# Mutating an antibody Fv against the C-1027 apoprotein

The starting design was an antibody Fv that set its three heavy-chain loops and third light-chain loop against the antitumor antibiotic C-1027 apoprotein of Streptomyces globisporus.

Target: APAFSVSPASGLSDGQSVSVSVSGAAAGETYYIAQCAPVGGQDACNPATATSFTTDASGAASFSFVVRKSYTGSTPEGTPVGSVDCATAACNLGAGNSGLDLGHVALTFG

Starting design: VH: QVQLQESGPGLVKPSQTLSLTCSFSGFPLITAMLAVGWIRQPSGKGLEWLAHILGDDNKNYNPSLKSRLTISKDTSKNQVSLKITSVTAADTAVYFCAREITKYGYIDSWGQGTLVTVSS VL: DIQMTQSTSSLSASVGDRVTITCRASQSISDKLNWYQQKPGKAVKLLIYWASNLQSGVPSRFSGSGSGTDYTLTISSLQQEDFATYFCQQDLNNLITFGQGTKLEIK

Modelled complex:
């Protein structure tokens, strides 16, 4: 089964780099990773920090990701949602692609 | 409004390299949440996806054609380009560029298509 | 590779008919199945995403259903503007594949 972890995931500061580790995913496969929050019934993601990664031959990847305490949000389709503040919105870091959901990790700041 | 427009050579001789450009507007291609890709359709036939490039410059190719394909983007010009080497008559098709929503795996906007004929 | 099969390449129907178009995946795609409409001279249009979600601006006579490997697109009362070719699509493993298409023609 795939595993997706983020460390640290709490006590975060704006602009902090966190460590992301993936295992058990499809080998040599491209996934996206993005910071998102539900805002007004919409999936409000940070397009500025969203990135993709490709797993190795064993289905693993390890890399750094920069988290933001606040960001200008949009839906995955690019529809503006406005300012997202992770002090009030339930922010997470999520990864996957259409073939495999790697999961979400809640992010808490301060 | 999202708009995409293809441009290409119209006619290409066998063994040459086919070069296509997609010019798009209404969004910048700067985020991994979006991709622009290429799909082709030979006359009277189905659709064949060729490649896409994400806003963070990651690329994926149709494995059956990968050795002949190169996709690239110019973010400042809002353009995505595709090259297909060593073309044959089998590469005759209408070529579409399209915007893909990475999270959901669907195509939400297509260009009108440009016909490329490979003929001596 | 996940192969998408639309076993019917051409279908004849009359205005007002209920039409069902089918699509089969070579393995389960977890409802990640999209439907497109193609008309000559027009941009291809997304109709249904993730098996059953109607895209904004698409008439409610269009609906989608299915799960696992078997999916359908239904037009509840066919209109003149609905004569077109319909494609299903999936993108598991970052490889987009389409069904062969079903051309819906006037009977």
């Amino acid at each position: 089964a795939p595993a997706f972890s983020v460390s640290p995931a709490s006590g975060l500061s704006d602009g902090q780099s966190v460590s992301v580790s993936v295992s058990g995913a499809a080998a040599g496969e491209t996934y996206y990773i993005a910071q998102c929050a539900p805002v007004g019934g919409q999936d409000a993601c940070n397009p500025a920090t969203a990135t993709s990664f490709t797993t190795d031959a064993s289905g693993a990847a390890s890399f750094s990701f920069v988290v933001r305490k606040s960001y200008t949000g949009s839906t995955p389709e690019g529809t503006p949602v406005g300012s997202v503040d992770c002090a009030t919105a339930a922010c997470n870091l999520g990864a996957g692609n259409s073939g495999l959901d790697l999961g979400h990790v809640a992010l808490t700041f301060g | 409004q999202v708009q995409l427009q293809e441009s290409g050579p119209g006619l290409v001789k066998p063994s040459q390299t086919l070069s296509l450009t997609c010019s798009f507007s209404g969004f910048p291609l700067i985020t991994a949440m979006l991709a622009v890709g290429w799909i082709r359709q030979p006359s009277g036939k189905g659709l064949e996806w060729l490649a896409h490039i994400l806003g963070d410059d990651n690329k994926n190719y149709n494995p059956s054609l990968k050795s002949r394909l190169t996709i690239s983007k110019d973010t400042s010009k809002n353009q995505v380009s595709l090259k297909i080497t060593s073309v044959t008559a089998a590469d005759t098709a209408v070529y579409f560029c399209a915007r893909e929503i990475t999270k959901y795996g669907y195509i939400d906007s297509w260009g009108q298509g440009t016909l490329v004929t490979v003929s001596s | 590779d996940i192969q998408m099969t639309q076993s019917t390449s051409s279908l004849s129907a009359s205005v007002g008919d209920r039409v069902t178009i089918t699509c089969r995946a070579s393995q389960s795609i977890s409802d990640k199945l999209n439907w497109y409409q193609q008309k000559p001279g027009k941009a291809v249009k997304l109709l249904i995403y993730w098996a059953s979600n109607l895209q904004s601006g698409v008439p409610s006579r269009f609906s989608g259903s299915g799960s696992g490997t078997d999916y359908t697109l239904t037009i509840s009362s066919l209109q003149q503007e609905d004569f077109a070719t319909y494609f299903c699509q999936q993108d598991l493993n970052n490889l987009i594949t389409f069904g062969q298409g079903t051309k819906l023609e006037i009977k």

All structures and binding effects described here were computed, not measured. Antibody residues are labelled heavy or light and numbered sequentially along each chain.

In CDR-H1, heavy Met33 lay against target Cys45, Pro47, Ala50 and Pro76. CDR-H2 hydrogen-bonded to target Thr30, Thr51 and Ser52, all in strands. CDR-H3 covered target Tyr32, Pro76 and Glu77 and formed a salt bridge with target Asp43, while CDR-L3 reached target Glu29, Thr30, Ser98 and Gly99.

## Trial 1: heavy Thr31 to Ile, heavy Ala32 to Met

In CDR-H1, heavy Thr31 touched target Pro47 and hydrogen-bonded to its backbone, and heavy Ala32 rested on target Thr51 and Ser52. The double change was predicted to hurt binding severely. No reliable pose emerged, possibly because the larger side chains lacked room.

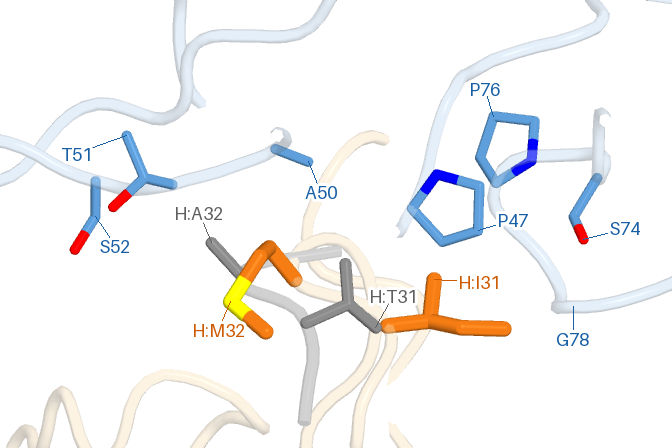
Heavy Thr31 to Ile and Ala32 to Met, with old side chains gray, new ones orange, and target residues including Pro47, Thr51 and Ser52 blue. Here and below, any dashes link polar atoms that lie close in one sampled model; the text counts only contacts that most of the models share.

## Trial 2: heavy Thr31 to Leu, heavy Asp56 to Gln

Heavy Thr31 held target Pro47, while heavy Asp56 in CDR-H2 hydrogen-bonded to target Thr51 and Ser52. The variant's modelled complex was far less tight than that of the running best. Its placement was uncertain, so neither mutation could be singled out.

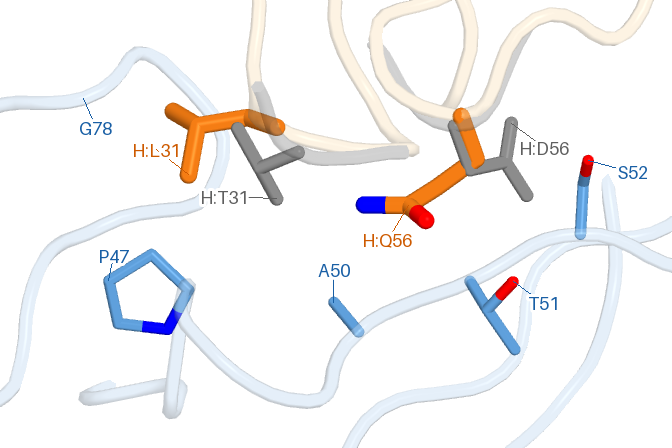
Heavy Thr31 to Leu and Asp56 to Gln near target Pro47, Thr51 and Ser52.

## Trial 3: heavy Thr31 to Ser, heavy Leu54 to Trp

Heavy Thr31 sat on target Pro47, whereas heavy Leu54 in CDR-H2 only grazed target Ser52. Predicted affinity after these mutations stood above that of the running best, and both were carried forward.

Heavy Ser31 kept the proline contact without the hydrogen bond. Heavy Trp54 spread over target Thr30, Tyr31, Tyr32 and Ser52, and heavy Ala32 gained a backbone hydrogen bond with target Ala50. The broad indole ring plausibly covered strand surface that leucine could not reach, although serine may also have contributed.

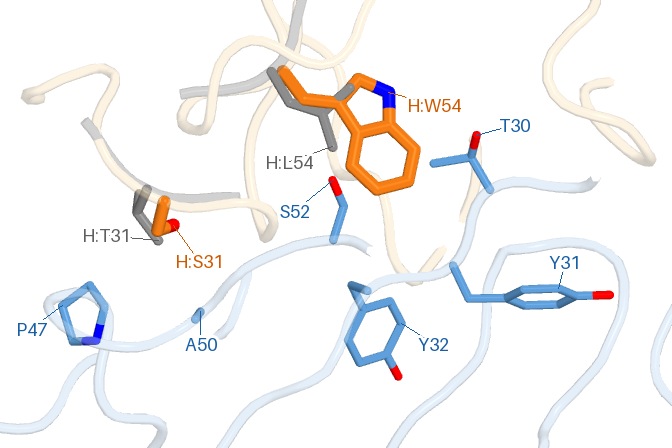
Heavy Thr31 to Ser and Leu54 to Trp near target Thr30, Tyr31, Tyr32, Pro47 and Ser52.

## Trial 4: heavy Asp56 to Ser, heavy Lys103 to Gln

Heavy Asp56 bonded to target Thr51 and Ser52. Heavy Lys103 in CDR-H3 lay on target Tyr32 and paired with target Asp43. With these mutations, the binder was expected to bind about as well as before, and the running best stayed.

Heavy Ser56 still hydrogen-bonded to target Ser52, and heavy Gln103 still touched target Tyr32. The salt bridge was gone, which suggested it was dispensable.

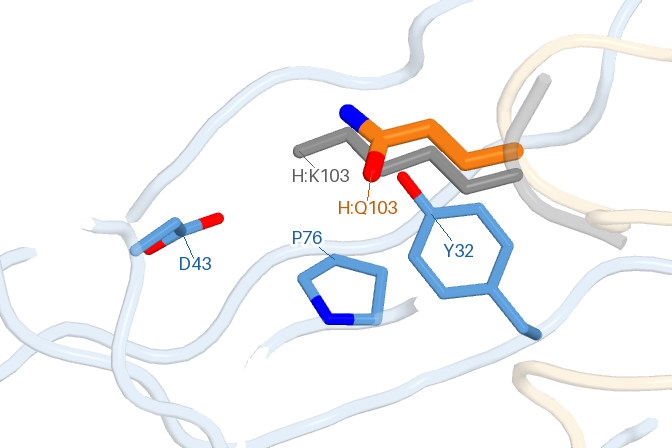
Heavy Lys103 to Gln near target Tyr32, Asp43 and Pro76.

## Trial 5: heavy Ala32 to Tyr, heavy Ile101 to Tyr

Heavy Ala32 nestled against target Tyr32, Thr51 and Ser52, and heavy Ile101 in CDR-H3 against target Pro76 and Glu77. The change to two tyrosines greatly hurt computed binding. There was no trustworthy pose, but as in trial 1, crowding at heavy position 32 was a possible cause.

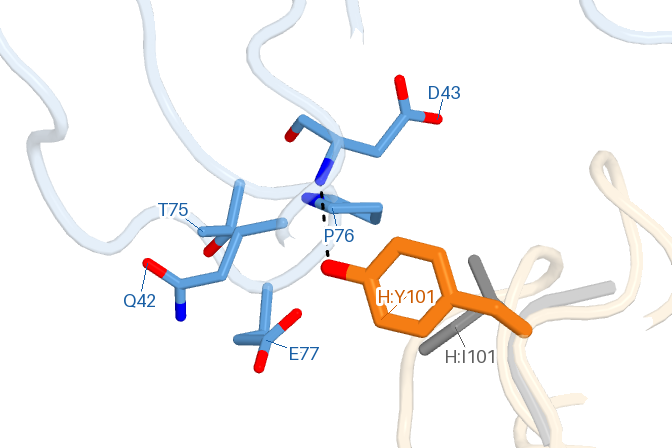
Heavy Ile101 to Tyr near target Asp43, Pro76 and Glu77, with the old binder overlaid on the new pose.

## Trial 6: heavy Trp54 to Asn, heavy Asp56 to Thr

Heavy Trp54 covered target Thr30 through Tyr32, and heavy Asp56 bonded to target Thr51 and Ser52. The variant was predicted to hold the target much less tightly than the running best did. Its contacts could not be established, though losing the aromatic surface may have loosened CDR-H2.

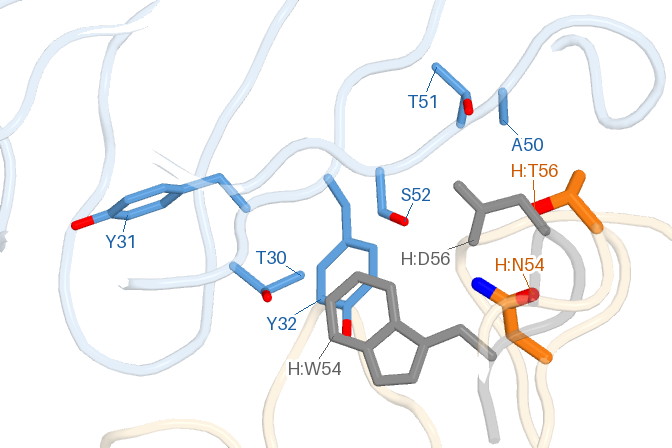
Heavy Trp54 to Asn and Asp56 to Thr near target Thr30, Tyr32, Thr51 and Ser52.

## Trial 7: heavy Lys103 to Ile, light Asn94 to Lys

Heavy Lys103 paired with target Asp43, while light Asn94 in CDR-L3 hydrogen-bonded to target Glu29 and the backbone of target Thr30. Computed affinity after the mutations stood below that of the running best.

Heavy Ile103 touched target Tyr32 and Pro76. Light Lys94 bonded to the backbone of target Gly28 and formed no salt bridge with the nearby glutamate. Since trial 4 had tolerated losing the pairing with target Asp43, the lost light-chain bonds were a plausible cause.

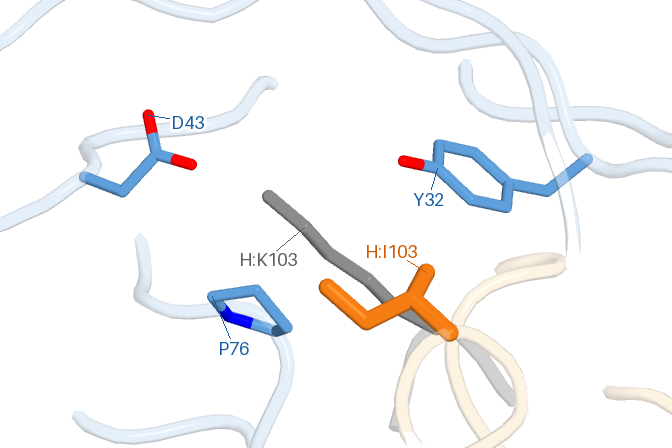
Heavy Lys103 to Ile near target Tyr32, Asp43 and Pro76.

## Trial 8: heavy Ala32 to Gly, heavy Tyr104 to Arg

Heavy Ala32 fitted against target Tyr32, Thr51 and Ser52, while heavy Tyr104 in CDR-H3 now merely brushed target Pro76, Glu77 and Ser98. With this pair, the binder ended up with worse predicted binding.

Heavy Arg104 formed salt bridges with target Asp43 and Glu77. Heavy Gly32 kept its backbone bond but lost alanine's packing. The new charge pairs apparently did not make up for a missing methyl group and perhaps a more flexible loop.

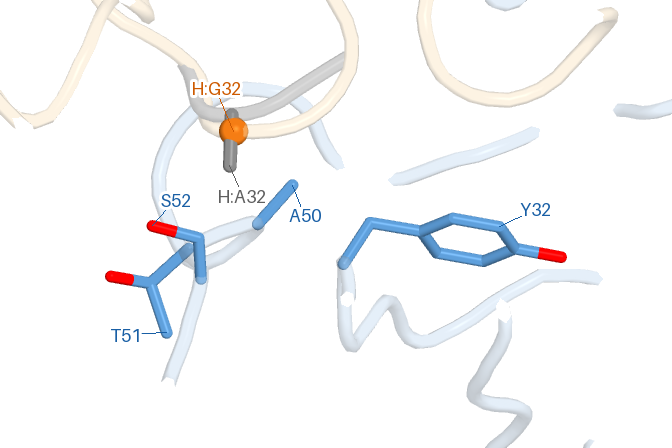
Heavy Ala32 to Gly near target Tyr32, Ala50, Thr51 and Ser52.

## Trial 9: light Leu92 to Tyr, light Asn94 to Ser

In CDR-L3, light Leu92 rested on target Gly99, and light Asn94 bonded to target Glu29 and Thr30. The change was neutral for modelled binding and was not kept.

Light Tyr92 made a backbone hydrogen bond with target Gly99, and light Ser94 held target Glu29 through both backbone and side chain. Heavy-chain bonds to target Thr51 and Glu77 were lost, so gains and losses may have cancelled.

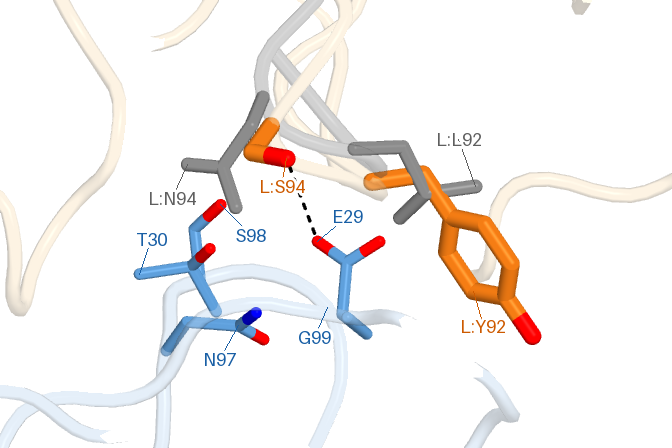
Light Leu92 to Tyr and Asn94 to Ser near target Glu29, Thr30 and Gly99.

## Trial 10: heavy Met33 to Trp, heavy Tyr104 to Met

Heavy Met33 lay among target Tyr32, Ala50 and Pro76, whereas heavy Tyr104 made only glancing contacts. The predicted complex was far weaker than that of the running best. No dependable pose was found. A rigid indole may not have fitted where flexible methionine did.

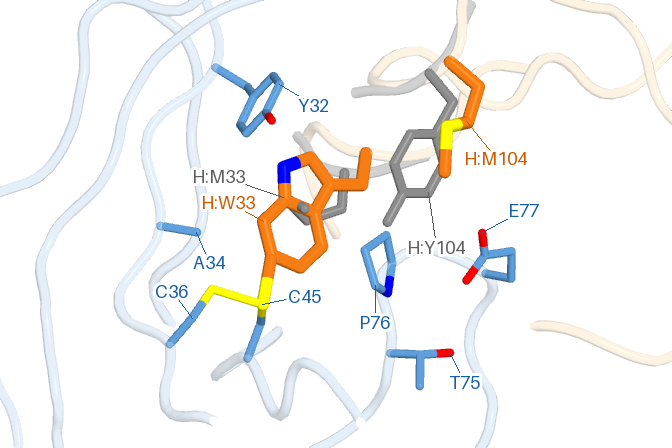
Heavy Met33 to Trp and Tyr104 to Met near target Tyr32, Cys45, Pro76 and Glu77.

## Trial 11: heavy Lys103 to Tyr, light Asp91 to Gln

Heavy Lys103 engaged target Tyr32 and Asp43, and the backbone of light Asp91 in CDR-L3 bonded to target Ser98. Expected affinity afterwards fell below that of the running best.

Heavy Tyr103 reached target Tyr32, Cys36, Asp43, Cys45 and Pro76, and light Gln91 added bonds to target Ser98 and Gly99. However, heavy Ala32 lost its backbone bond and heavy Met33 left target Tyr32, as had also happened in trial 7. The new contacts may have come at the cost of unseating CDR-H1.

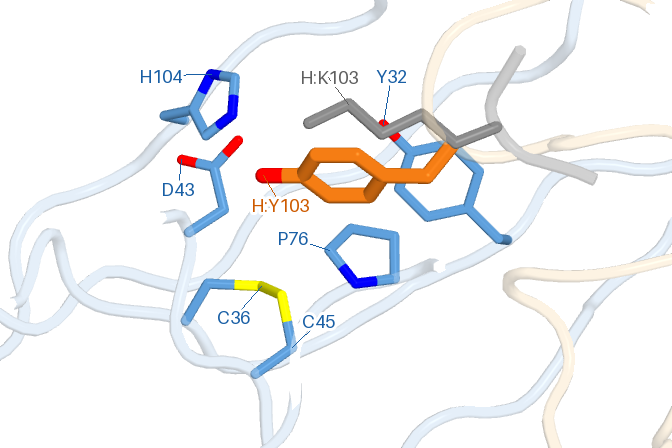
Heavy Lys103 to Tyr near target Tyr32, Cys36, Asp43, Cys45 and Pro76.

## Trial 12: light Asn93 to Arg, light Asn94 to Ser

Light Asn93 scarcely reached target Glu29, while light Asn94 bonded to target Glu29 and Thr30. With these mutations, the binder was predicted to bind better, and it became the running best.

Light Arg93 only skimmed target Ala26 and Glu29, and light Ser94 bonded to target Glu29 as in trial 9. Attraction between arginine and glutamate may have helped, but the contacts did not explain the gain.

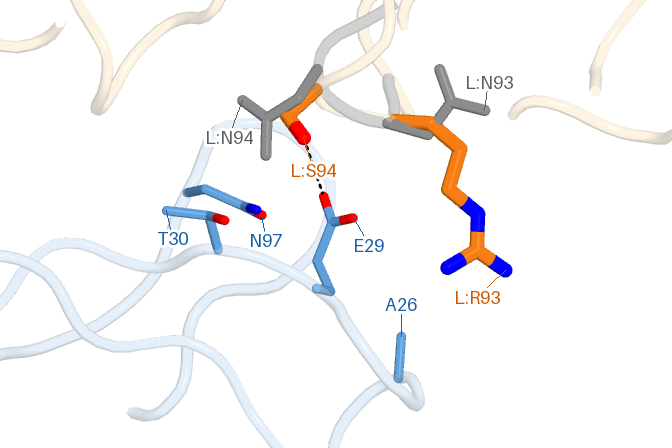
Light Asn93 to Arg and Asn94 to Ser near target Ala26, Glu29 and Thr30.

## Trial 13: heavy Ile107 to Phe, light Asp91 to Ala

Heavy Ile107 in CDR-H3 had no consistent contact with the target. Light Asp91 touched target Ser98 and bonded to it through its own backbone. The change helped predicted binding, and both mutations were carried forward.

Light Ala91 kept the backbone bond, while heavy Phe107 still lacked a lasting contact. Light Trp50 in CDR-L2 settled on target Ser98, and heavy Asn60 bonded to target Thr30. The benefit may have been indirect, through altered loop packing or removal of a charge that was costly to bury.

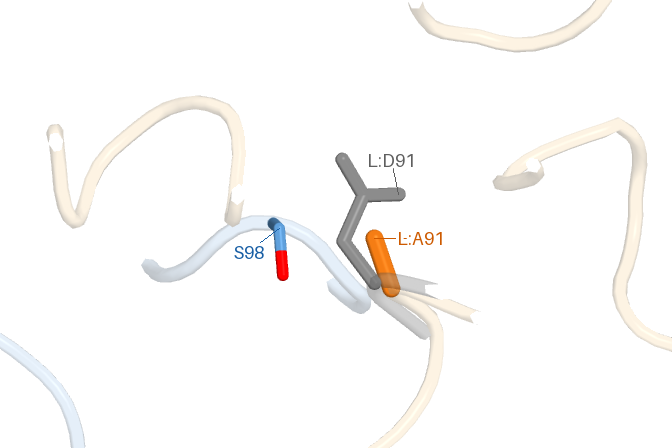
Light Asp91 to Ala near target Ser98.

## Trial 14: heavy Asn58 to Tyr, heavy Gly105 to Gln

Heavy Asn58 in CDR-H2 hydrogen-bonded to target Ser52, and heavy Gly105 in CDR-H3 lay just within reach of target Ser98. The modelled complex was slightly less tight than that of the running best.

Heavy Tyr58 touched and bonded to target Thr30 instead, while heavy Gln105 remained peripheral. Reduced contact with target Ser52 and poorer packing by heavy Met33 may have outweighed the new bonds.

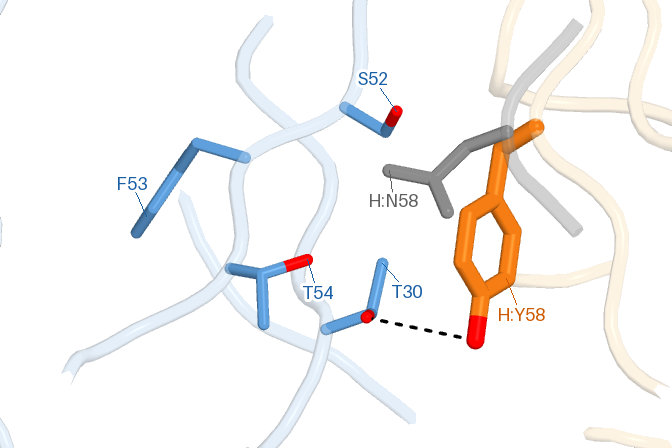
Heavy Asn58 to Tyr near target Thr30 and Ser52.

## Trial 15: light Arg93 to Asn, light Ser94 to Asn

These mutations reversed trial 12. Light Arg93 had grazed target Ala26 and Glu29, and light Ser94 had bonded to the glutamate. Predicted affinity stood about level with that of the running best, which was retained.

Light Asn94 bonded to target Glu29 and Thr30, while heavy Asn60 lost its bond to the latter. The earlier advantage thus appeared to depend on the surrounding sequence.

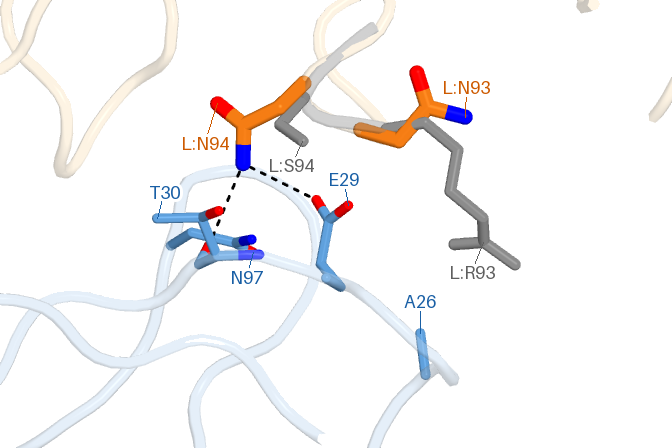
Light Arg93 to Asn and Ser94 to Asn near target Ala26, Glu29 and Thr30.

## The final design and what the target favored

The overall best came from trial 13 and was predicted to bind far better than the start, with a confidently modelled interface. It carried heavy Ser31, Trp54 and Phe107 and light Ala91, Arg93 and Ser94.

Final design: VH: QVQLQESGPGLVKPSQTLSLTCSFSGFPLISAMLAVGWIRQPSGKGLEWLAHIWGDDNKNYNPSLKSRLTISKDTSKNQVSLKITSVTAADTAVYFCAREITKYGYFDSWGQGTLVTVSS VL: DIQMTQSTSSLSASVGDRVTITCRASQSISDKLNWYQQKPGKAVKLLIYWASNLQSGVPSRFSGSGSGTDYTLTISSLQQEDFATYFCQQALRSLITFGQGTKLEIK

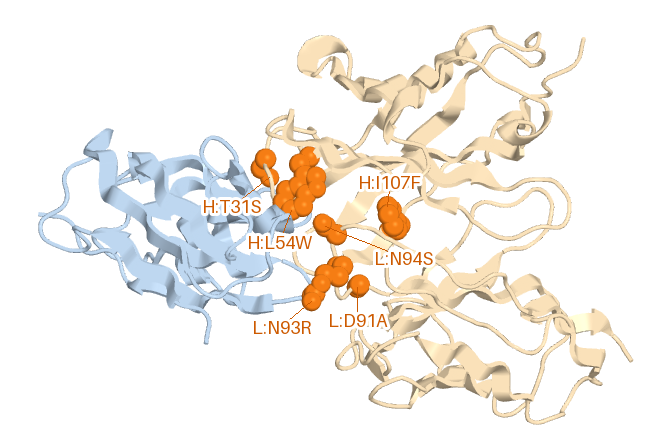
The final complex, with the target pale blue, the binder pale orange, and side chains that differ from the start as orange spheres.

The predictions favored a broad aromatic at heavy 54, over target Thr30 through Tyr32, beside short polar residues at heavy 56 and 58 that bonded to target Ser52. In CDR-H1 they favored a small hydroxyl side chain at heavy 31, alanine at heavy 32 and flexible methionine at heavy 33. Heavy 103 accepted lysine or glutamine against target Tyr32. At light 94, serine or asparagine could hold target Glu29, and at light 91, alanine sufficed for the backbone bond to target Ser98.

The predictions disfavored variants with added bulk at heavy 31 to 33, glycine at heavy 32, no aromatic in place of heavy Trp54, isoleucine or tyrosine at heavy 103, or lysine at light 94. Because mutations came in pairs, these preferences remained inferences. Overall, preserving the close fit of CDR-H1 and CDR-H2 seemed to matter more than adding salt bridges or contacts elsewhere.